The target is MliC, the membrane-bound inhibitor of c-type lysozyme from Mesorhizobium sp. J18.

Target sequence, possibly one domain of the protein: MAVILLSACVASTETAQDGAQPRFATYSCDDGTEMTVEAVQDKVHVVGPHGTEVELPASPPTQRSRYGTPPYALVIEGTEALWMVSGEVPVTCNR

Starting nanobody, numbered sequentially like the target: EVQLVESGGGLVQAGGSLRLSCVASGITLGDNFLAWYRQPPGNERDWVATIVEDLEFYADSVKGRFTVSRDNAKNTLYLQMNSLEPEDTATYYCWDKLHKIWGQGTLVTVSS

Computed backbone of the complex, before any changes:
Amino acid sequence: MAVILLSACVASTETAQDGAQPRFATYSCDDGTEMTVEAVQDKVHVVGPHGTEVELPASPPTQRSRYGTPPYALVIEGTEALWMVSGEVPVTCNR
Amino acid sequence: EVQLVESGGGLVQAGGSLRLSCVASGITLGDNFLAWYRQPPGNERDWVATIVEDLEFYADSVKGRFTVSRDNAKNTLYLQMNSLEPEDTATYYCWDKLHKIWGQGTLVTVSS
């Protein structure tokens, strides 16, 4: 009984951690800040490392790794994300 | 094997220009995210410029003087550096986010 239920919880965690981008993710950033990314239809809603809140469309719209509207861009690769603002140092974040 | 090789560095007087090249092998530029970084002597590596699709991003210290571009036929990323200042003296590196690979760097020295 308990063993089976624990295995189901672990399997759910494994799926979310290794390859799939969760619908809502919280990242820890190399500058000591946090970033949240939420998939909303064909965009992402980002609360950036310094409190910037923005929705970014996929760019190009045919993929789900790169999102951007000047002056912002977000590039997602696995559990890592790169947050970019024109004129500012890019911030690497991990989940 | 993925490899990035920078070239075009050298000694130049303040106010001068250089164009750096980063030739990628083992990858196709159109499928990747590449950036320029620089490391001044005795300091940490600083971001300089990135191109993502049709979006160009620059550090404030180089905006208006440097231009990032790419030539997909040559699988090459460029950094055109104009109005160089002694503070631009650094080893310049190309970086591939996807493969987490740096080139070996090309030294730029700007003399007054």

Every structure and binding outcome here comes from computer prediction, and none is measured.

True or false: F57W/K97R/L98K weakens the nanobody's predicted binding to MliC.

Result: True, it comes out weaker. The swaps enlarge an aromatic ring in CDR2 and, in CDR3, exchange one positive side chain for another and add a further charge. Neither this mutant nor the starting design docks reliably, so contacts cannot explain the difference and the comparison is tentative. The starting design remains the parent sequence, the best so far and the base for the next swaps.

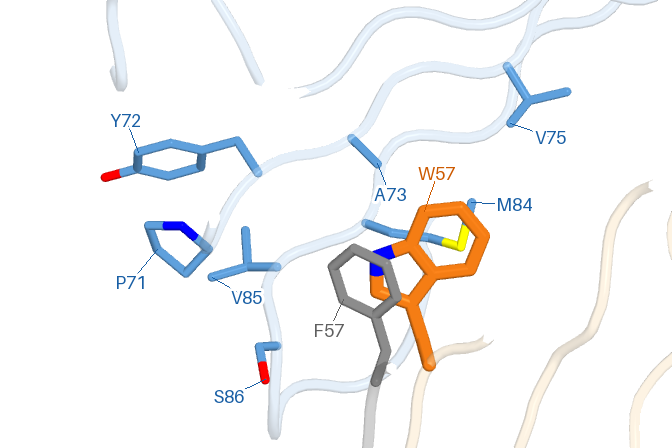
The F57W swap near target Ala73, Met84 and Ser86, with the old side chain in gray, the new one in orange and target residues in blue. Here and below, any dashes link polar atoms that lie close in one sampled model; only those that persist from model to model count as bonds in the text.

Good or bad for predicted binding: F33Y/L55N?

Result: Bad. The nanobody's Phe33 in CDR1 gains a hydroxyl, and its oily Leu55 in CDR2 becomes a polar amide. Such groups generally need hydrogen-bond partners when buried, but placement is too uncertain in both designs to say whether that matters here. The pair is dropped.

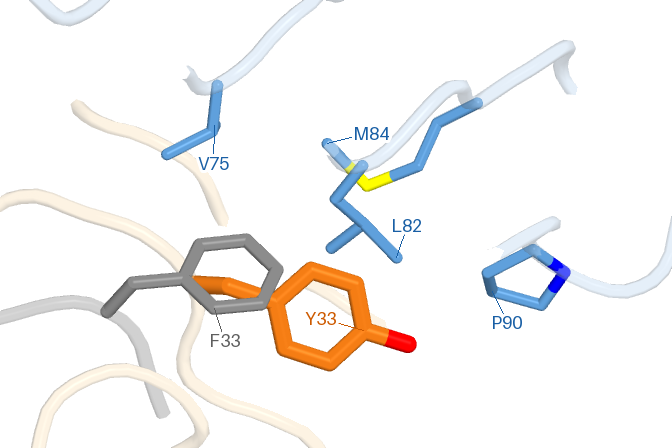
The F33Y swap with target Val75, Leu82, Met84 and Pro90.

What is the expected binding consequence of F33W/L55K/L98F?

Result: Decline. This mutant puts larger aromatic groups in CDR1 and CDR3 and a positive charge in CDR2. Big rings can bury more surface if they find a matching patch, but no dependable binding mode emerges. The cause stays open and the parent sequence stands.

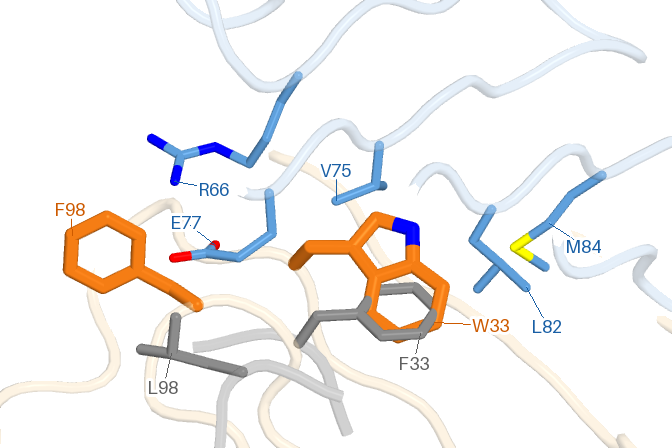
The F33W and L98F swaps with target Arg66, Val75, Glu77, Leu82 and Met84.

Is F57I/Y58F a predicted upgrade over the parent sequence?

Result: No, it's a downgrade. At neighbouring CDR2 positions, a flat ring gives way to a branched side chain and a tyrosine loses its hydroxyl. The model cannot place the nanobody with any certainty before or after, so neither swap can be blamed, and neither is kept.

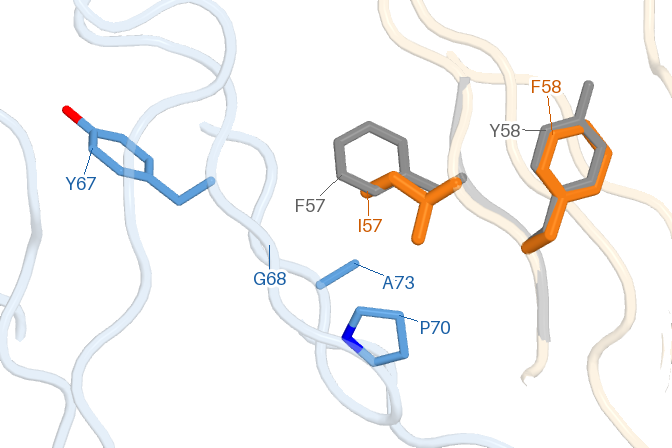
The F57I and Y58F swaps near target Tyr67, Pro70 and Ala73, with the old binder laid onto the new pose.

What does L29F/L98E do to predicted target engagement?

Result: Probably weaker engagement. One leucine becomes aromatic in CDR1, and another becomes acidic in CDR3. Phenylalanine needs more room than leucine, and glutamate prefers water or a positive partner. With the docking unresolved, we cannot tell whether either need is met. The parent sequence is unchanged.

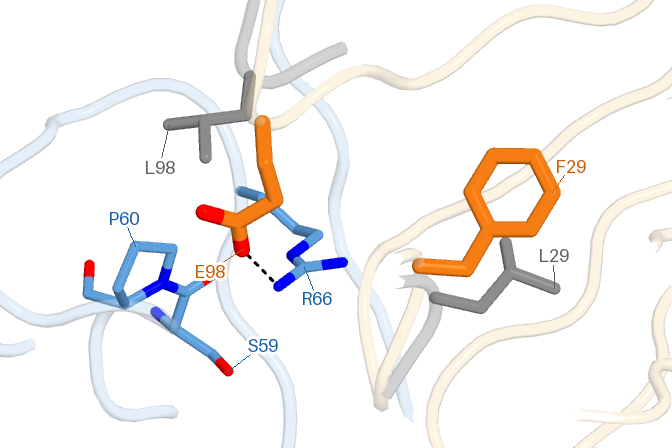
The L29F and L98E swaps near target Ser59, Pro60 and Arg66, with the old binder superimposed on the new pose.

True or false: K97N/K100R makes the nanobody a weaker binder in the model.

Result: True, it is predicted to be weaker. CDR3 loses a positive charge at position 97 and keeps one, in a broader form, at position 100. Losing a charge could matter near an acidic surface, but neither design yields trustworthy contacts to support that reading. Both lysines stay.

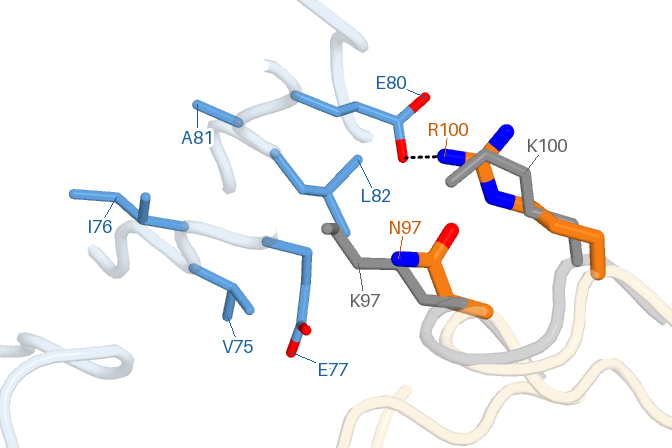
The K97N and K100R swaps with target Val75, Glu77, Glu80 and Leu82.

Is V52G/L55E good or bad for modelled binding?

Result: Bad. CDR2 gives up two hydrophobic side chains, one for a flexible glycine and one for an acid. That leaves less nonpolar surface to bury, although any link to the outcome is a guess while the nanobody's position remains uncertain. The mutant is set aside.

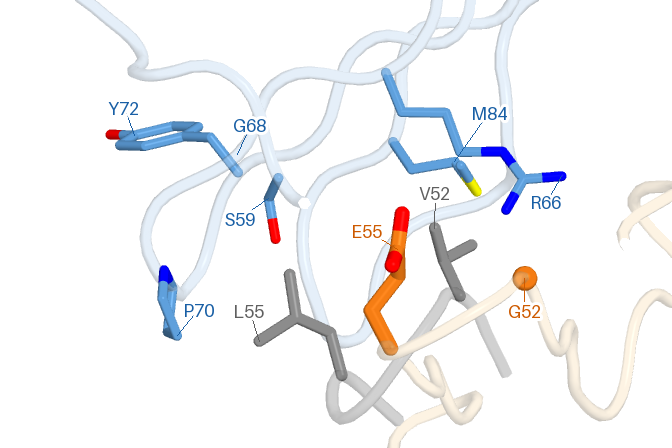
The V52G and L55E swaps near target Arg66, Pro70, Tyr72 and Met84.

Which verdict describes the computed effect of N32H/V52F/L98R on binding?

Result: Decline. Rings appear at nanobody positions 32 in CDR1 and 52 in CDR2, and CDR3 gains a positive charge. The combination produces no convincing complex, so it says little about any one swap. None is carried forward.

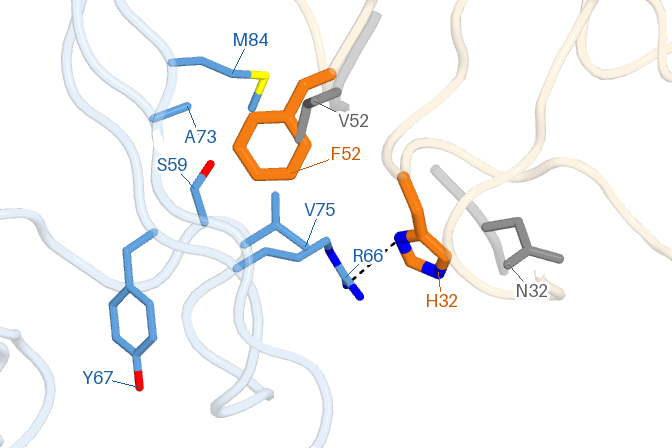
The N32H and V52F swaps near target Arg66, Tyr67, Val75 and Met84.

Would you expect F57Y/K97M to be an upgrade over the parent sequence?

Result: No, it's a predicted downgrade. The CDR2 ring gains a hydroxyl, while methionine keeps much of the CDR3 lysine's length without its charge. There are no reliable contacts to compare, so the effects of shape and charge cannot be separated. The parent sequence holds.

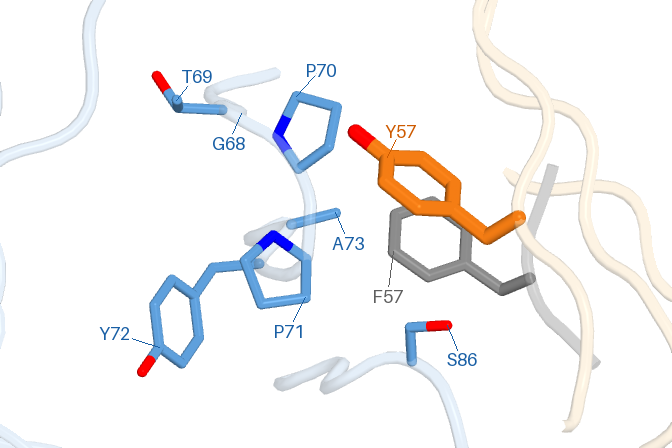
The F57Y swap near target Pro70, Pro71, Tyr72, Ala73 and Ser86.

What do you predict for target engagement with Y58F/K100E?

Result: Probably weaker engagement. The nanobody loses a hydroxyl in CDR2 and reverses a charge in CDR3, becoming more negative overall. The predicted arrangement is doubtful for both designs and offers no explanation. We continue from the starting design.

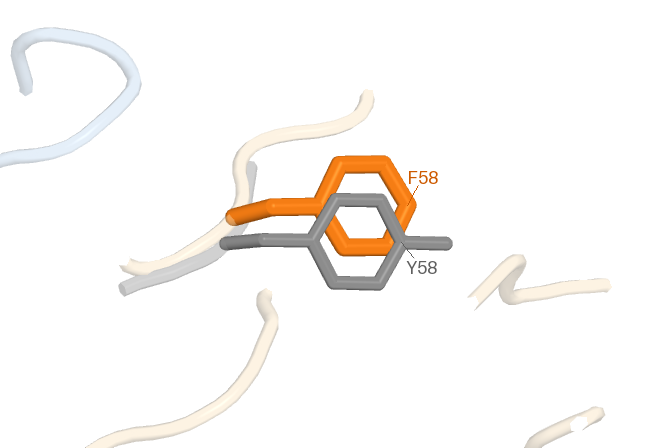
The Y58F swap, with no target residue close enough to be drawn.

True or false: V52Y/L98R leaves the nanobody with weaker predicted binding.

Result: False, it is predicted to bind far more strongly. Where the parent sequence had no settled position, the mutant docks in a defined way. Its Tyr52 in CDR2 rests against target Val75 and hydrogen-bonds to target Glu77, while its Arg98 in CDR3 makes no lasting contact.

Tyrosine suits a spot where a nonpolar side chain lies beside an acid, since the ring can cover one while the hydroxyl reaches the other. The earlier N32H/V52F/L98R mutant had the same arginine and a ring without the hydroxyl, which hints that this hydrogen bond matters. It also changed position 32, however, so the credit is not isolated. Both swaps enter the parent sequence.

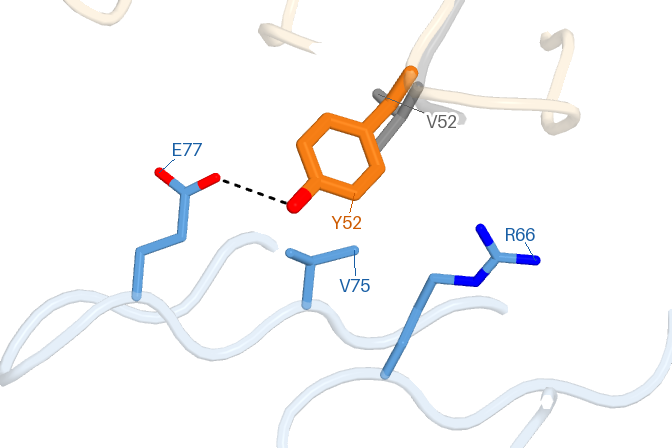
The V52Y swap with target Arg66, Val75 and Glu77, with the old binder laid onto the new pose.

Good or bad for computed binding: F33L/L55P?

Result: Bad, by a wide margin. In the parent sequence, Phe33 of CDR1 lies against target Leu82, Met84 and Pro90, and Leu55 of CDR2 leans on target Arg66. The mutant no longer docks reliably. Leucine may cover that nonpolar patch less well than a broad ring, and proline shortens the side chain at 55 while restricting the loop's backbone. Either could be responsible, and both are rejected.

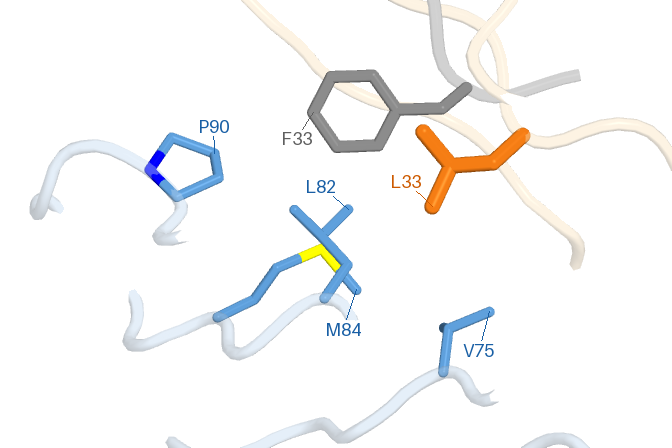
The F33L swap with target Val75, Leu82, Met84 and Pro90.

What is the predicted binding consequence of N32K/E56I?

Result: Improvement. The nanobody's Asn32 in CDR1 had no consistent partner, whereas Lys32 forms a salt bridge with target Glu77. Position 56 in CDR2 has no stable contact as either glutamate or isoleucine. Elsewhere on the nanobody, Tyr52 extends its contacts to target Leu82 and Met84, and framework Trp47 meets target Gly87.

A long, positive side chain is a natural match for Glu77, so the salt bridge is a plausible source of the gain, though an indirect effect of Ile56 cannot be excluded. This mutant becomes the parent sequence.

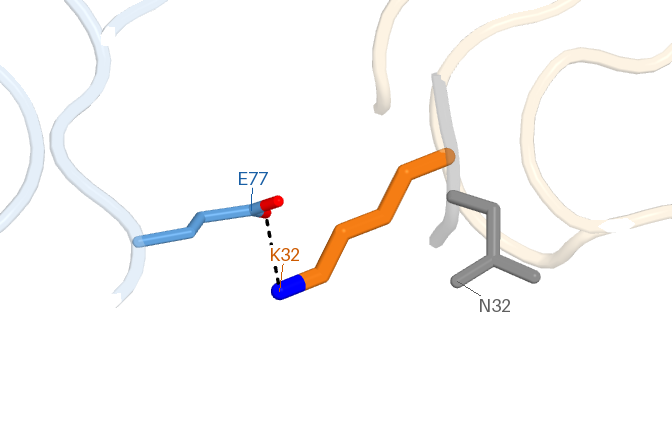
The N32K swap with target Glu77.

Is Y52L/K97R an upgrade over the parent sequence for modelled binding?

Result: No, it's a large predicted downgrade. The nanobody's Tyr52 was touching target Val75, Leu82 and Met84 and hydrogen-bonding to Glu77. Its Lys97 in CDR3 was forming a salt bridge with target Glu80 and lying against Thr92. After the swaps, the model loses any well-defined binding mode.

Leucine has neither tyrosine's reach nor its hydroxyl, and arginine keeps lysine's charge in a bulkier group that may fit differently. Losing the tyrosine seems the likelier cause, but the pair cannot settle that. The parent sequence stays.

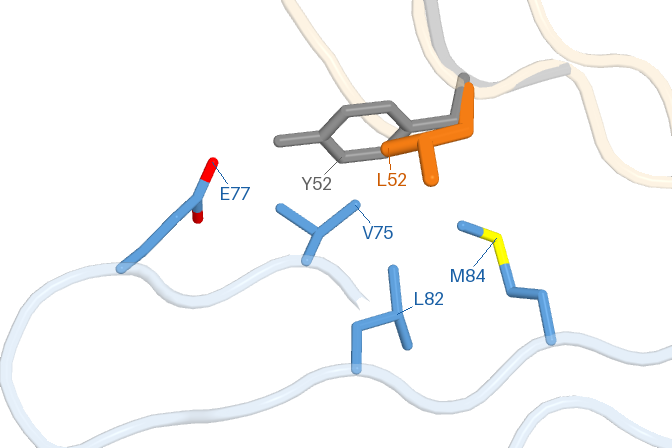
The Y52L swap with target Val75, Glu77, Leu82 and Met84, with the mutant laid onto the earlier design's pose.

What is the likely consequence of K32R/Y58H for target engagement?

Result: Probably no change in engagement. The nanobody's Arg32 preserves the salt bridge to target Glu77 and also lies against that residue. Its His58 keeps the hydrogen bond that Tyr58 made with target Gly87, which joins backbone to backbone and so needs no particular ring. Nanobody Asp60 also comes into contact with Gly87.

The key interactions survive, which probably explains the tie, and the added contacts bring no evident net benefit. The parent sequence keeps Lys32 and Tyr58.

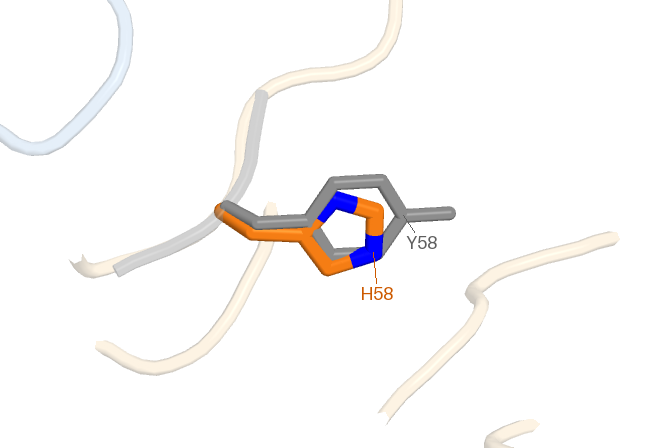
The Y58H swap, with no target residue near enough to show.

True or false: F33Y/L34N/H99Y weakens predicted binding to MliC.

Result: False, predicted binding is stronger. The nanobody's Tyr33 covers target Leu82 and Pro90, just as Phe33 did. Positions 34 in CDR1 and 99 in CDR3 hold no persistent target contact before or after. Nanobody Trp47 even loses its contact with target Gly87, and Tyr52 its contact with Met84.

These contacts do not explain the gain, and no single swap can claim it. F33Y also appeared in an unsuccessful pair on the starting design, a reminder that a swap is only ever judged together with its companions and background. All three are kept.

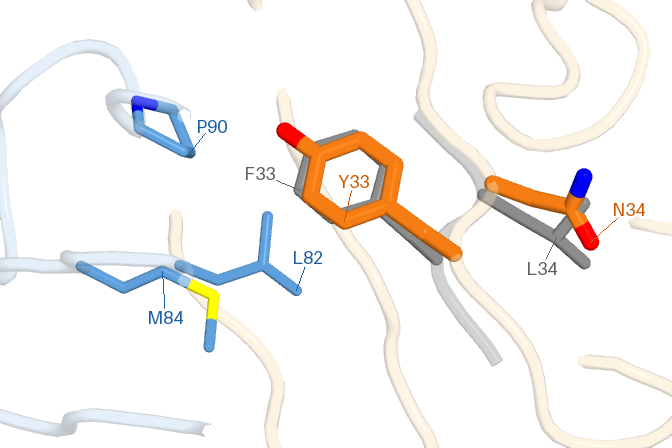
The F33Y and L34N swaps with target Leu82, Met84 and Pro90.

That mutant is the best design overall. It carries N32K/F33Y/L34N/V52Y/E56I/L98R/H99Y and is predicted to bind far better than the starting design, with a confidently modelled interface.

Final sequence: EVQLVESGGGLVQAGGSLRLSCVASGITLGDKYNAWYRQPPGNERDWVATIYEDLIFYADSVKGRFTVSRDNAKNTLYLQMNSLEPEDTATYYCWDKRYKIWGQGTLVTVSS

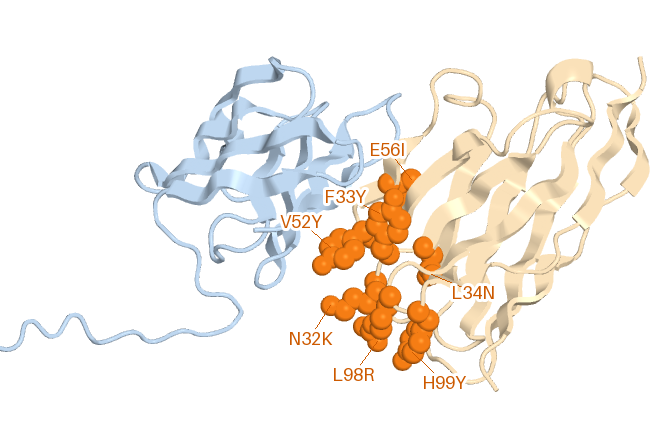
The whole final complex, with the target in pale blue, the binder in pale orange and side chains that differ from the start as orange spheres.

So what does MliC want from a binder? The predictions favor aromatic side chains over the nonpolar surface of its strands and the adjoining loop. Nanobody Tyr52 covers target Val75 and Leu82 while hydrogen-bonding to Glu77. A phenylalanine or tyrosine at nanobody position 33 covers target Leu82 and Pro90, and nanobody Phe57 meets target Ala73, Met84, Val85 and Ser86.

They also favor complementary charges around that surface. Target Glu77 pairs with lysine or arginine at nanobody position 32, and target Glu80 with nanobody Lys97. Target Arg66 pairs with the nanobody's acidic Glu53 and Asp54, while nanobody Leu55 rests against both Arg66 and Ala73.

Along the target's loop, nanobody Trp47 lies against Glu88, Val89 and Pro90, and nanobody Thr50 against Pro90. The nanobody's Lys63 hydrogen-bonds to target Ser86, and its backbone at position 58 to target Gly87. Several of these residues, including Trp47, Glu53 and Asp54, are never varied, so their importance is inferred from the model alone.

The predictions argue most strongly against trading the ring at nanobody position 33 or 52 for leucine, in combination with proline at 55 or arginine at 97, respectively. They favor keeping both rings, their charged neighbours and the backbone hydrogen bond to the target's loop.